How does an antibody loop grip a surface where greasy side chains lie next to charged ones? Covering methionine, tryptophan or leucine can be rewarding, but any charge or backbone group stripped of water along the way needs a new partner. That is the problem posed by this carboxypeptidase regulatory-like domain-containing protein from Bdellovibrionota, and the binder is a nanobody. All structures here are computed, and the effect of each substitution is inferred from a prediction of the complex, with nothing measured.

Target sequence: MKFVLFLLLFTLGAHASDSTIEGKVSIPADCSKKAMVWLSLDKENYKERLLLMHTEVPQGGTYRFYVKPGNYQVRASDESGCEFMKRVQVKGPQIENIQLVKK

Starting nanobody: QVQLQESGGGLVQAGGSLRLSCAASGNTFNIVEMGWYRQAPGKEREFVAGINFAWKKNYADSVKGRFTISRDNAKNTVYLQMNSLKPEDTAVYYCAVDSSFLWLTTGTPDYWGQGTQVTVSS

Modelled complex:
């Protein structure tokens, strides 16, 4: 009885975590060797598109953001002007791989 | 709580060059934009150049083609390379940091440096 209760308490505590957005960053050879990856609120007005979090990621690296469910934009750019954008609806943990493209 | 340390100002002849630096320290996690403003005697402080966390750059029309802004995110440092200097560029230059969540906003800095004098003689 006591050991079963401890196991149940541990499993119940684990599900309280925020959701995640994570993925691999692919940067073409004619772009830079690293990119800035960031998450913002999904707003049409860019003045309301709040920056929530960001990280630098090298070519072939990974990123992970811990967020509550909601509507976001996943964006990346590098110093040379290569970029990526996707609107995402987060309902639970998900994979969002990033492929920068030259503009 | 961001502290800004400017350097690189001074006296230079017209046509010359200077490079300003500004290092940010303290709580730097949410710095969205770093940049430079200037104020000449008897004039309002005006925007010169800004660069955001993802290397997007903006310049005042009066300095385009002559000034280059750059940023080292690992050092939280912004640089202003000023070439082809004119007497009209004489001013106190202020480093500024915007930590708002609205990017491309250059008119509402949250933190200011103490300024560095740039004097361009004819």
């Amino acid at each position: 009885m006591k050991f079963v209760l401890f196991l149940l308490l541990f499993t119940l505590g684990a599900h309280a975590s925020d959701s995640t957005i994570e993925g691999k960053v692919s940067i073409p050879a004619d772009c830079s060797k690293k990119a800035m990856v960031w998450l913002s609120l999904d707003k049409e007005n860019y003045k309301e598109r709040l920056l929530l979090m960001h990280t630098e990621v090298p070519q072939g690296g990974t990123y992970r953001f811990y967020v509550k469910p909601g509507n976001y934009q996943v964006r990346a750019s590098d110093e040379s002007g290569c970029e990526f954008m996707k609107r995402v609806q987060v309902k639970g943990p998900q994979i969002e791989n990033i492929q920068l493209v030259k503009k | 709580q961001v502290q800004l340390q400017e350097s690189g100002g001074g006296l230079v002849q017209a046509g010359g060059s200077l490079r300003l630096s500004c290092a940010a320290s303290g709580n730097t996690f949410n710095i969205v934009e770093m940049g430079w403003y200037r104020q000449a005697p008897g004039k309002e402080r005006e925007f010169v150049a800004g660069i955001n966390f993802a290397w997007k750059k903006n310049y005042a029309d009066s300095v385009k083609g002559r000034f280059t802004i750059s940023r080292d995110n690992a050092k939280n440092t912004v640089y202003l390379q000023m070439n082809s200097l004119k007497p009209e560029d004489t001013a106190v230059y202020y480093c500024a940091v915007d930590s708002s969540f609205l990017w491309l906003t250059t008119g509402t800095p949250d933190y200011w440096g103490q300024g560095t004098q740039v004097t361009v003689s004819s």

Numbering runs sequentially along each chain, with no antibody scheme, and substitutions always refer to the binder. Initially, CDR2 residues Phe53, Ala54 and Trp55 surround the target's Met36. Phe53 also reaches the target's Trp38, Leu51 and His54, Ala54 meets Trp38, and Trp55 lies against Asp78 and Glu79. In CDR3, Phe101 rests on the target's Leu50 and Leu51, and Leu102 on its Lys47. Framework Asn73 hydrogen-bonds to target Glu56. This design is the first reference, meaning the best so far, from which each variant is made and against which it is judged.

With F53P+F101Q+L102V, predicted binding is reduced. The variant has no reliable placement on the target, so its contacts cannot be read. Both phenylalanines that covered target Leu51 are gone, and the loss of nonpolar surface is a plausible cause.

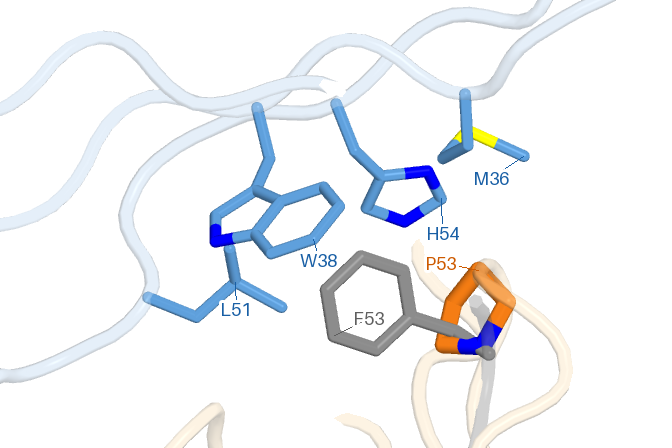
F53P beside target Met36, Trp38, Leu51 and His54, with the old side chain gray, the new one orange and target residues blue. Only one of the repeated predictions is pictured each time, with dashes for its possible hydrogen bonds; only those that persist from model to model count as bonds in the text.

F53P+F101G+L102N is computed to be unfavorable, again without a dependable pose. Glycine offers the target's Leu50 and Leu51 no side chain, asparagine makes position 102 polar, and proline constrains the CDR2 backbone. Any of these could be responsible.

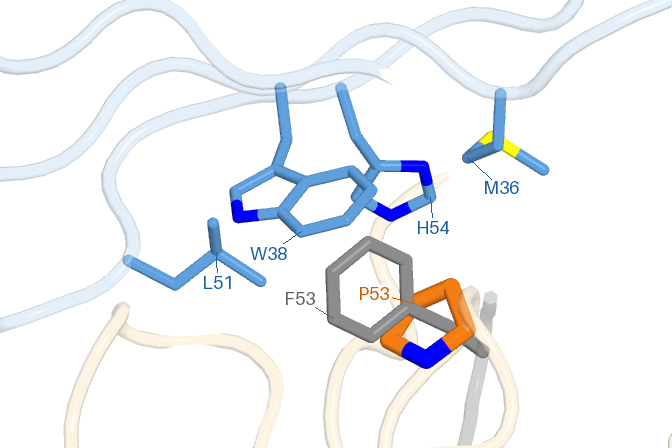
F53P with target Met36, Trp38, Leu51 and His54.

F53L+A54V+W55Y is predicted to be damaging, and the docking becomes uncertain. These substitutions look conservative, yet together they reshape the whole CDR2 surface around target Met36, shrinking the outer residues and enlarging the middle one. Staying broadly hydrophobic seems insufficient.

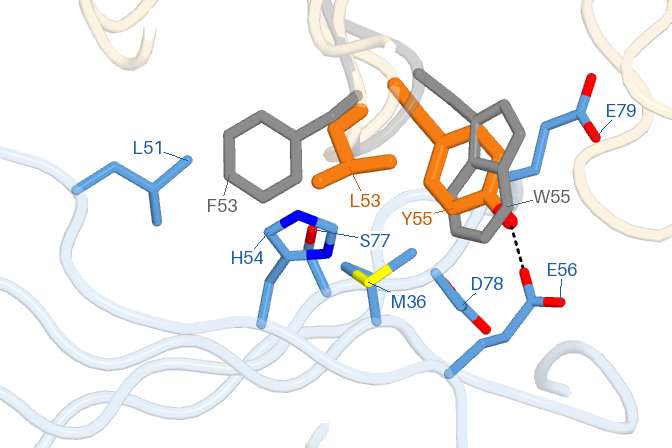
W55Y and F53L near target Met36, Leu51, His54, Asp78 and Glu79.

For A54G+S99I, predicted binding is reduced, with no trustworthy arrangement of the chains. Glycine removes the methyl group that touched the target's Met36 and Trp38, while isoleucine adds bulk at a CDR3 position that had no steady contact. Their effects cannot be separated.

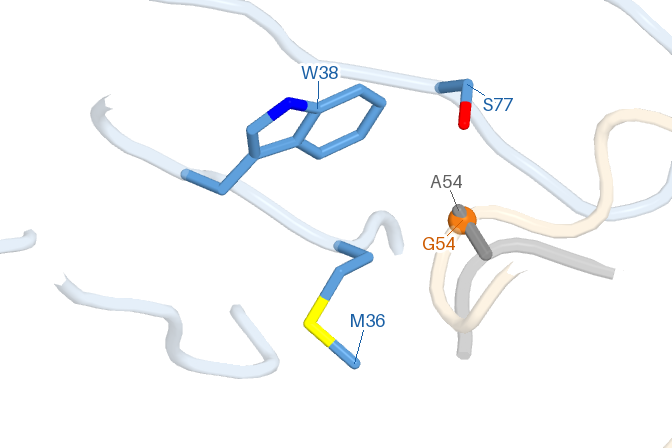
A54G with target Met36, Trp38 and Ser77.

F101L+L102I leaves predicted binding essentially unchanged. Leu101 only grazes the target's Leu50 and Leu51, and Ile102 brushes Leu50 instead of resting on Lys47. Since loosening these contacts costs so little, they probably contribute modestly in this pose. The substitutions are not kept.

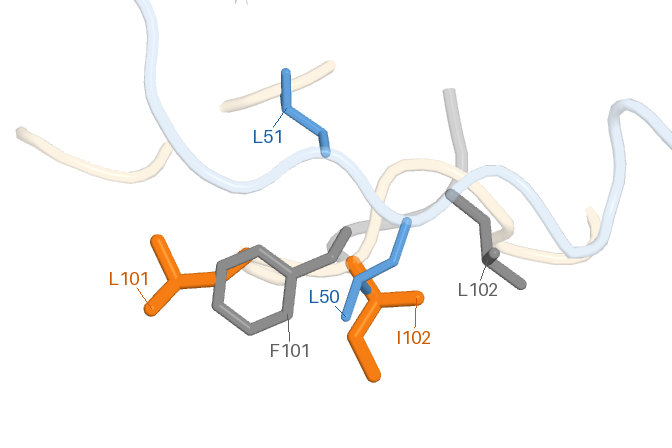
F101L and L102I near target Leu50 and Leu51, with the old binder laid onto the new pose.

F53V+F101M+L102Q is computed to be unfavorable and yields no convincing complex. Valine has much less reach than the phenylalanine that spanned the target's Met36, Trp38, Leu51 and His54. That may matter, although the CDR3 substitutions, including a polar residue at 102, could too.

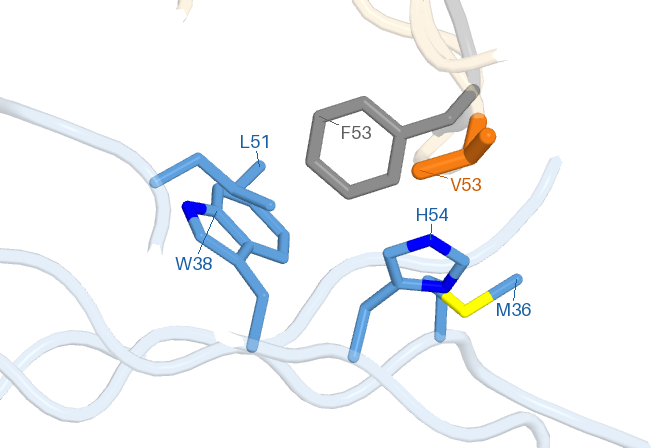
F53V with target Met36, Trp38, Leu51 and His54.

F29V+F101Y is predicted to be tolerated, with no clear gain. CDR1 position 29 has no steady contact before or after. Tyr101 trades the target's Leu50 and Leu51 for Leu52, packing against it and hydrogen-bonding to its backbone. The exchange appears roughly even, and the reference stays.

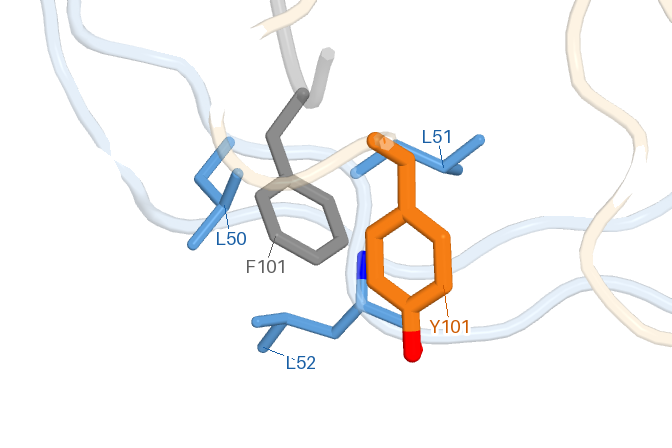
F101Y near target Leu50, Leu51 and Leu52.

With F53I+A54G, predicted binding is improved, and this variant becomes the reference. Ile53 keeps the target's Met36, Trp38 and His54 but releases Leu51, while the Gly54 backbone hydrogen-bonds to target Ser77. The pose shifts, bringing binder Phe29 onto target His54 and breaking the bond between binder Asn73 and target Glu56.

The smaller residues may let CDR2 settle differently against the strands. A54G also appeared in an unfavorable variant alongside S99I, so its value may depend on its partner, and the credit belongs to the pair.

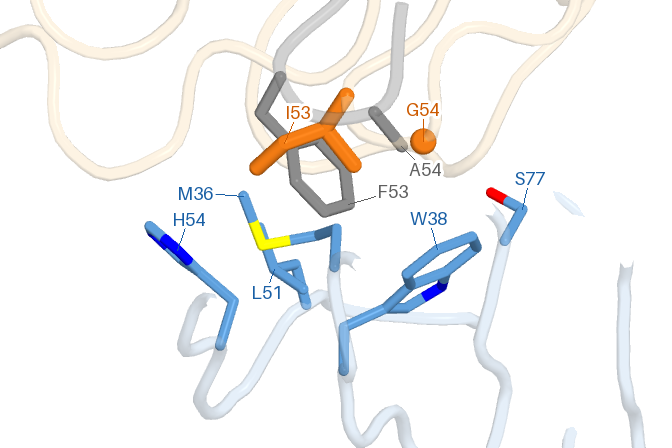
F53I and A54G with target Met36, Trp38, Leu51, His54 and Ser77.

G54L+W103Y is predicted to be severely damaging, and no credible pose remains. In the reference, Gly54 approaches target Ser77 closely enough for a backbone bond, so leucine may not fit. CDR3 Trp103 lies against target Trp38, and a smaller ring could weaken that contact as well.

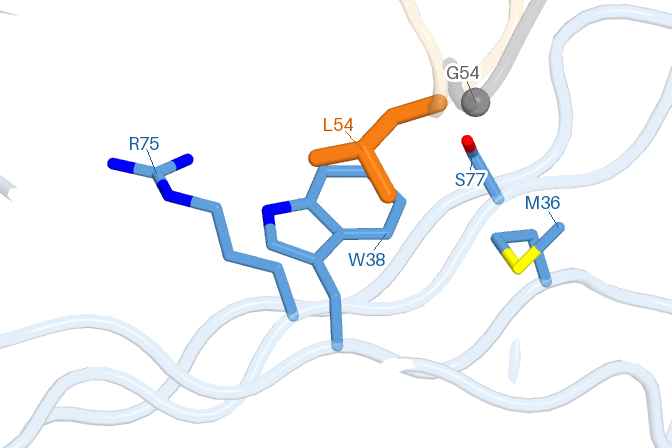
G54L near target Met36, Trp38, Arg75 and Ser77, with the variant laid onto the earlier design's pose.

F29S+V32N+N52D greatly improves predicted binding and is carried forward as the reference. The substituted residues themselves explain little. Ser29 keeps the backbone hydrogen bond that Phe29 made to target His54 but loses the ring packing, Asn32 touches target Leu51 as valine did, and CDR2 Asp52, like the asparagine before it, has no steady contact.

The gains appear elsewhere. Binder Asn30 now hydrogen-bonds to the backbone of target Leu51 and Leu52, and binder Ser99 pairs backbone to backbone with Leu51. Such bonds demand precise geometry, so the substitutions may help by letting the loops line up with this stretch, though none is tested alone.

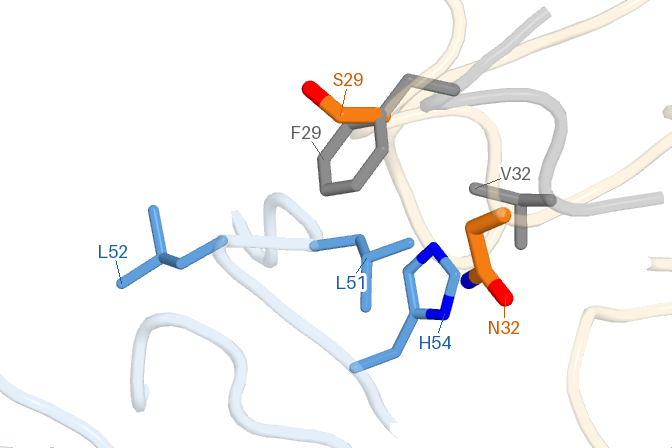
F29S and V32N with target Leu51, Leu52 and His54.

Predicted binding is reduced by S99R+S100Y+D110G. Arg99 retains the backbone bond to target Leu51 and adds packing on Leu50, while Tyr100 extends its contact from Lys47 through Leu50. However, the salt bridge from binder Asp110 to target Lys47 disappears, along with the Asp98 salt bridge and the Thr108 backbone bond to the same lysine. The extra packing apparently cannot repay the loss of this polar network.

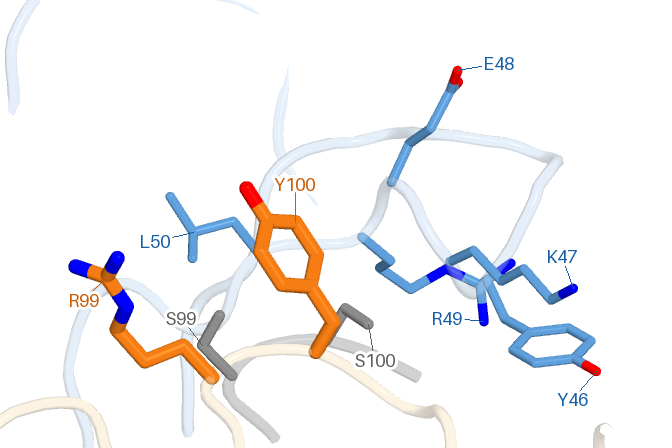
S100Y and S99R along target Tyr46, Lys47, Glu48, Arg49 and Leu50.

I53A+D98E+T108G is computed to be highly unfavorable, leaving the binder's position unresolved. Alanine cannot cover the target's Met36, Trp38 and His54 as isoleucine does. Glutamate keeps the charge at 98 but lengthens its reach, and glycine may loosen the backbone at 108, so the hold on target Lys47 could suffer too.

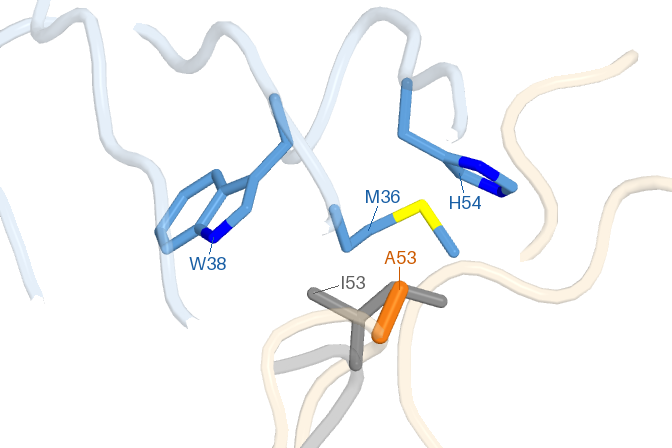
I53A with target Met36, Trp38 and His54.

With I53L+F101L, predicted binding is sharply reduced. Leu53 keeps the target's Met36 and His54 but exchanges Trp38 for Leu51, showing how differently isomers can pack. Leu101 loses the contacts that Phe101 now makes with target Tyr46 and Arg49. F101L was part of a tolerated variant earlier, but the ring had different neighbors then, so either substitution could be costly here.

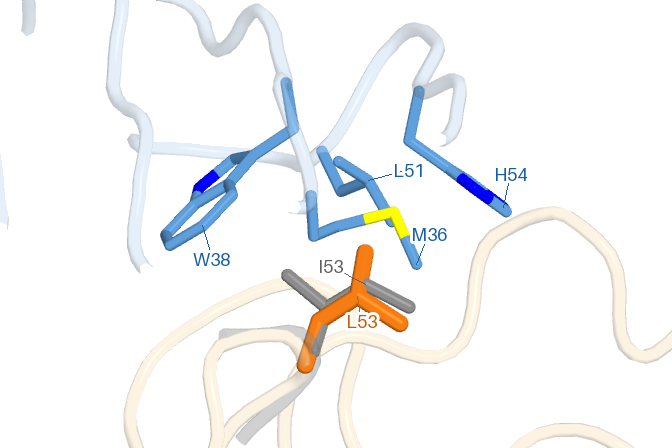
I53L with target Met36, Trp38, Leu51 and His54.

N32R+G54F+D98N is predicted to be very damaging and gives no well-defined complex. Arginine is a long, charged replacement beside target Leu51, and Asn98 cannot form a salt bridge with target Lys47. Gly54 only skims the target's Trp38, Ser77 and Asp78 in the reference, but light contact need not mean there is room for a ring.

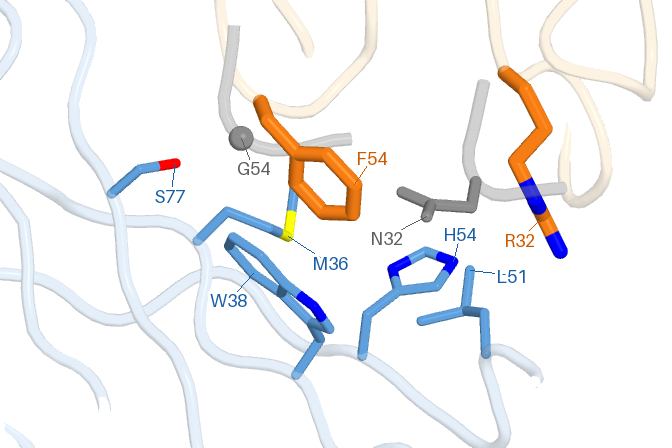
G54F and N32R near target Met36, Trp38, Leu51, His54 and Ser77.

S29I+N30T+N32T reduces predicted binding substantially. Thr32 still meets target Leu51, but Ile29 merely brushes target His54, without the backbone bond, and Thr30 loses the bonds to the Leu51 and Leu52 backbone. Threonine is polar but probably cannot reproduce the reach of asparagine's amide. In CDR3, Ser99 loses its bond to target Leu51 and Phe101 leaves Tyr46 and Arg49, suggesting that CDR1 helps position the neighboring loop.

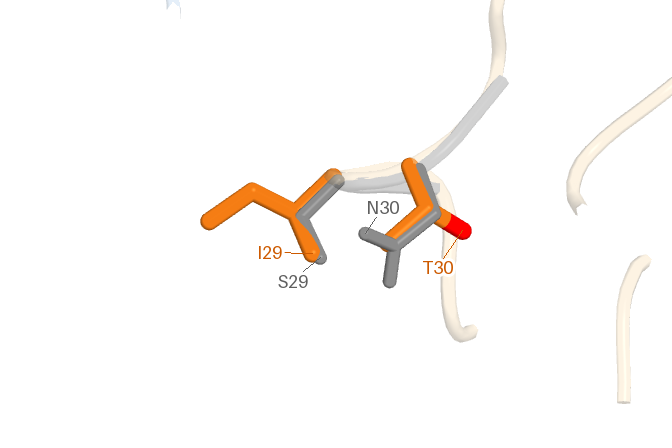
S29I and N30T, with the old binder laid onto the new pose and no target residue close enough to be drawn.

N30S+W55F+S100G is computed to be strongly unfavorable. Ser30 also fails to hold the backbone of target Leu51 and Leu52, consistent with a need for the amide. Phe55 stays against the target's Asp78 and Glu79 but no longer reaches Met36, and Gly100 loses touch with Lys47. Each substitution removes something, so the cost may be shared.

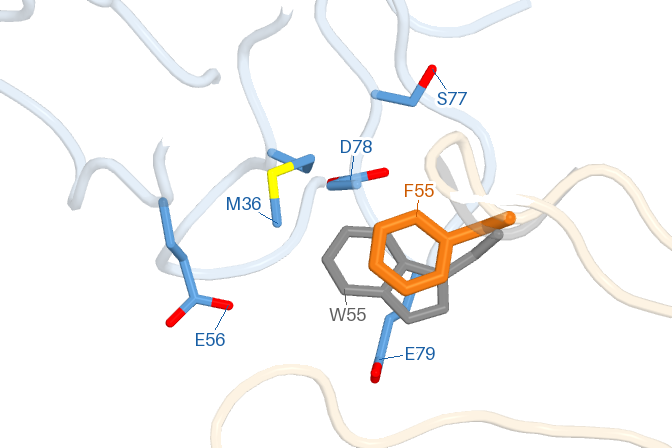
W55F with target Met36, Glu56, Ser77, Asp78 and Glu79.

For G54F+D110F, predicted binding is greatly reduced, and the binder cannot be placed with confidence. One ring enters the apparently tight space near the target's Trp38 and Ser77, and the other replaces a carboxylate paired with target Lys47. Crowding and lost charge pairing are both reasonable explanations.

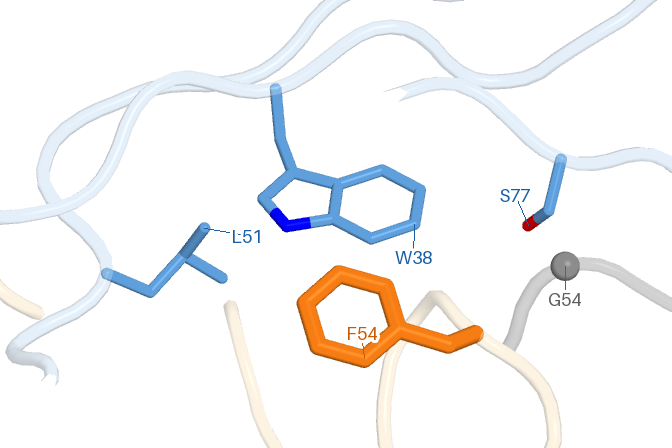
G54F near target Trp38, Leu51 and Ser77.

K56E+D98N+S99Y is predicted to be heavily damaging. CDR2 position 56 has no steady contact with either charge, and Tyr99 preserves the backbone bond to target Leu51. Neutral Asn98 loses target Lys47, however, and the unchanged Asp110 loses its salt bridge too. As with the D110G variant, both bridges vanish together, which suggests that they support each other.

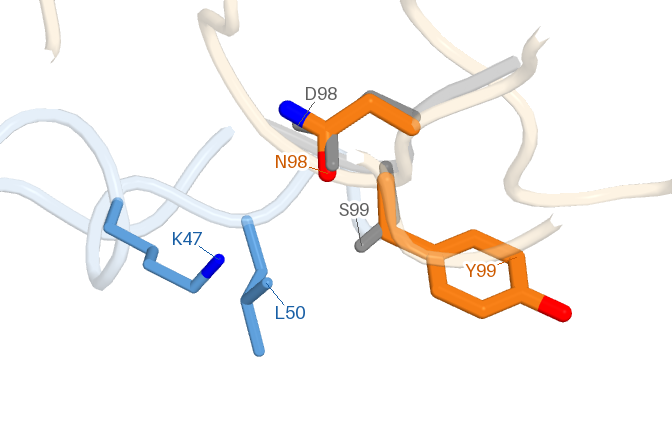
S99Y and D98N near target Lys47 and Leu50.

The best design overall combines F53I+A54G with F29S+V32N+N52D. Its predicted binding is much better than that of the starting nanobody, although the modelled interface is only moderately confident.

Final nanobody: QVQLQESGGGLVQAGGSLRLSCAASGNTSNINEMGWYRQAPGKEREFVAGIDIGWKKNYADSVKGRFTISRDNAKNTVYLQMNSLKPEDTAVYYCAVDSSFLWLTTGTPDYWGQGTQVTVSS

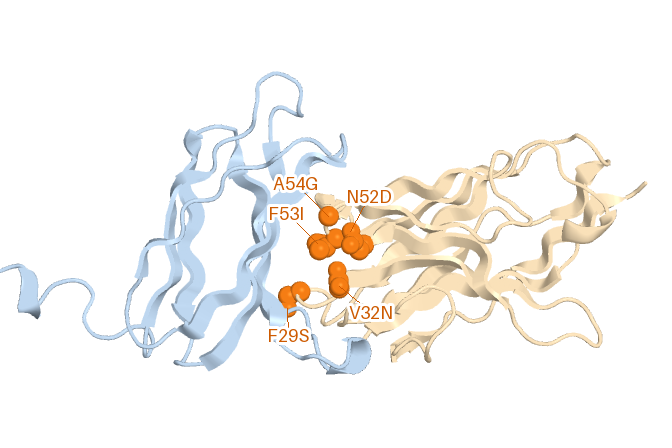
The whole final complex, with the target pale blue, the binder pale orange and side chains that differ from the start as orange spheres.

So what does this target want? On its strands, the predictions favor closely fitted hydrophobic packing: binder Ile53 against target Met36, Trp38 and His54, tiny Gly54 next door, and broad Trp55 spanning Met36, Asp78 and Glu79. Framework Asn73 also touches Met36.

Along the target's Leu51 to His54, they favor hydrogen bonds involving backbone groups. Binder Asn30 supplies an amide, Ser29 and Ser99 use their own backbones, and Asn32 rests against Leu51. Around target Lys47, they favor negative charge from both Asp98 and Asp110, supported by the Thr108 backbone and Ser100, with aromatic Phe101 against the target's nearby Tyr46 and Arg49.

The changes to avoid in this pose are bulk at binder position 54, shrinking or reshaping Ile53, replacing Asn30, and removing either aspartate, even alongside added packing. Each of these was tried only together with other substitutions, so they are inferences about what the predictions favor.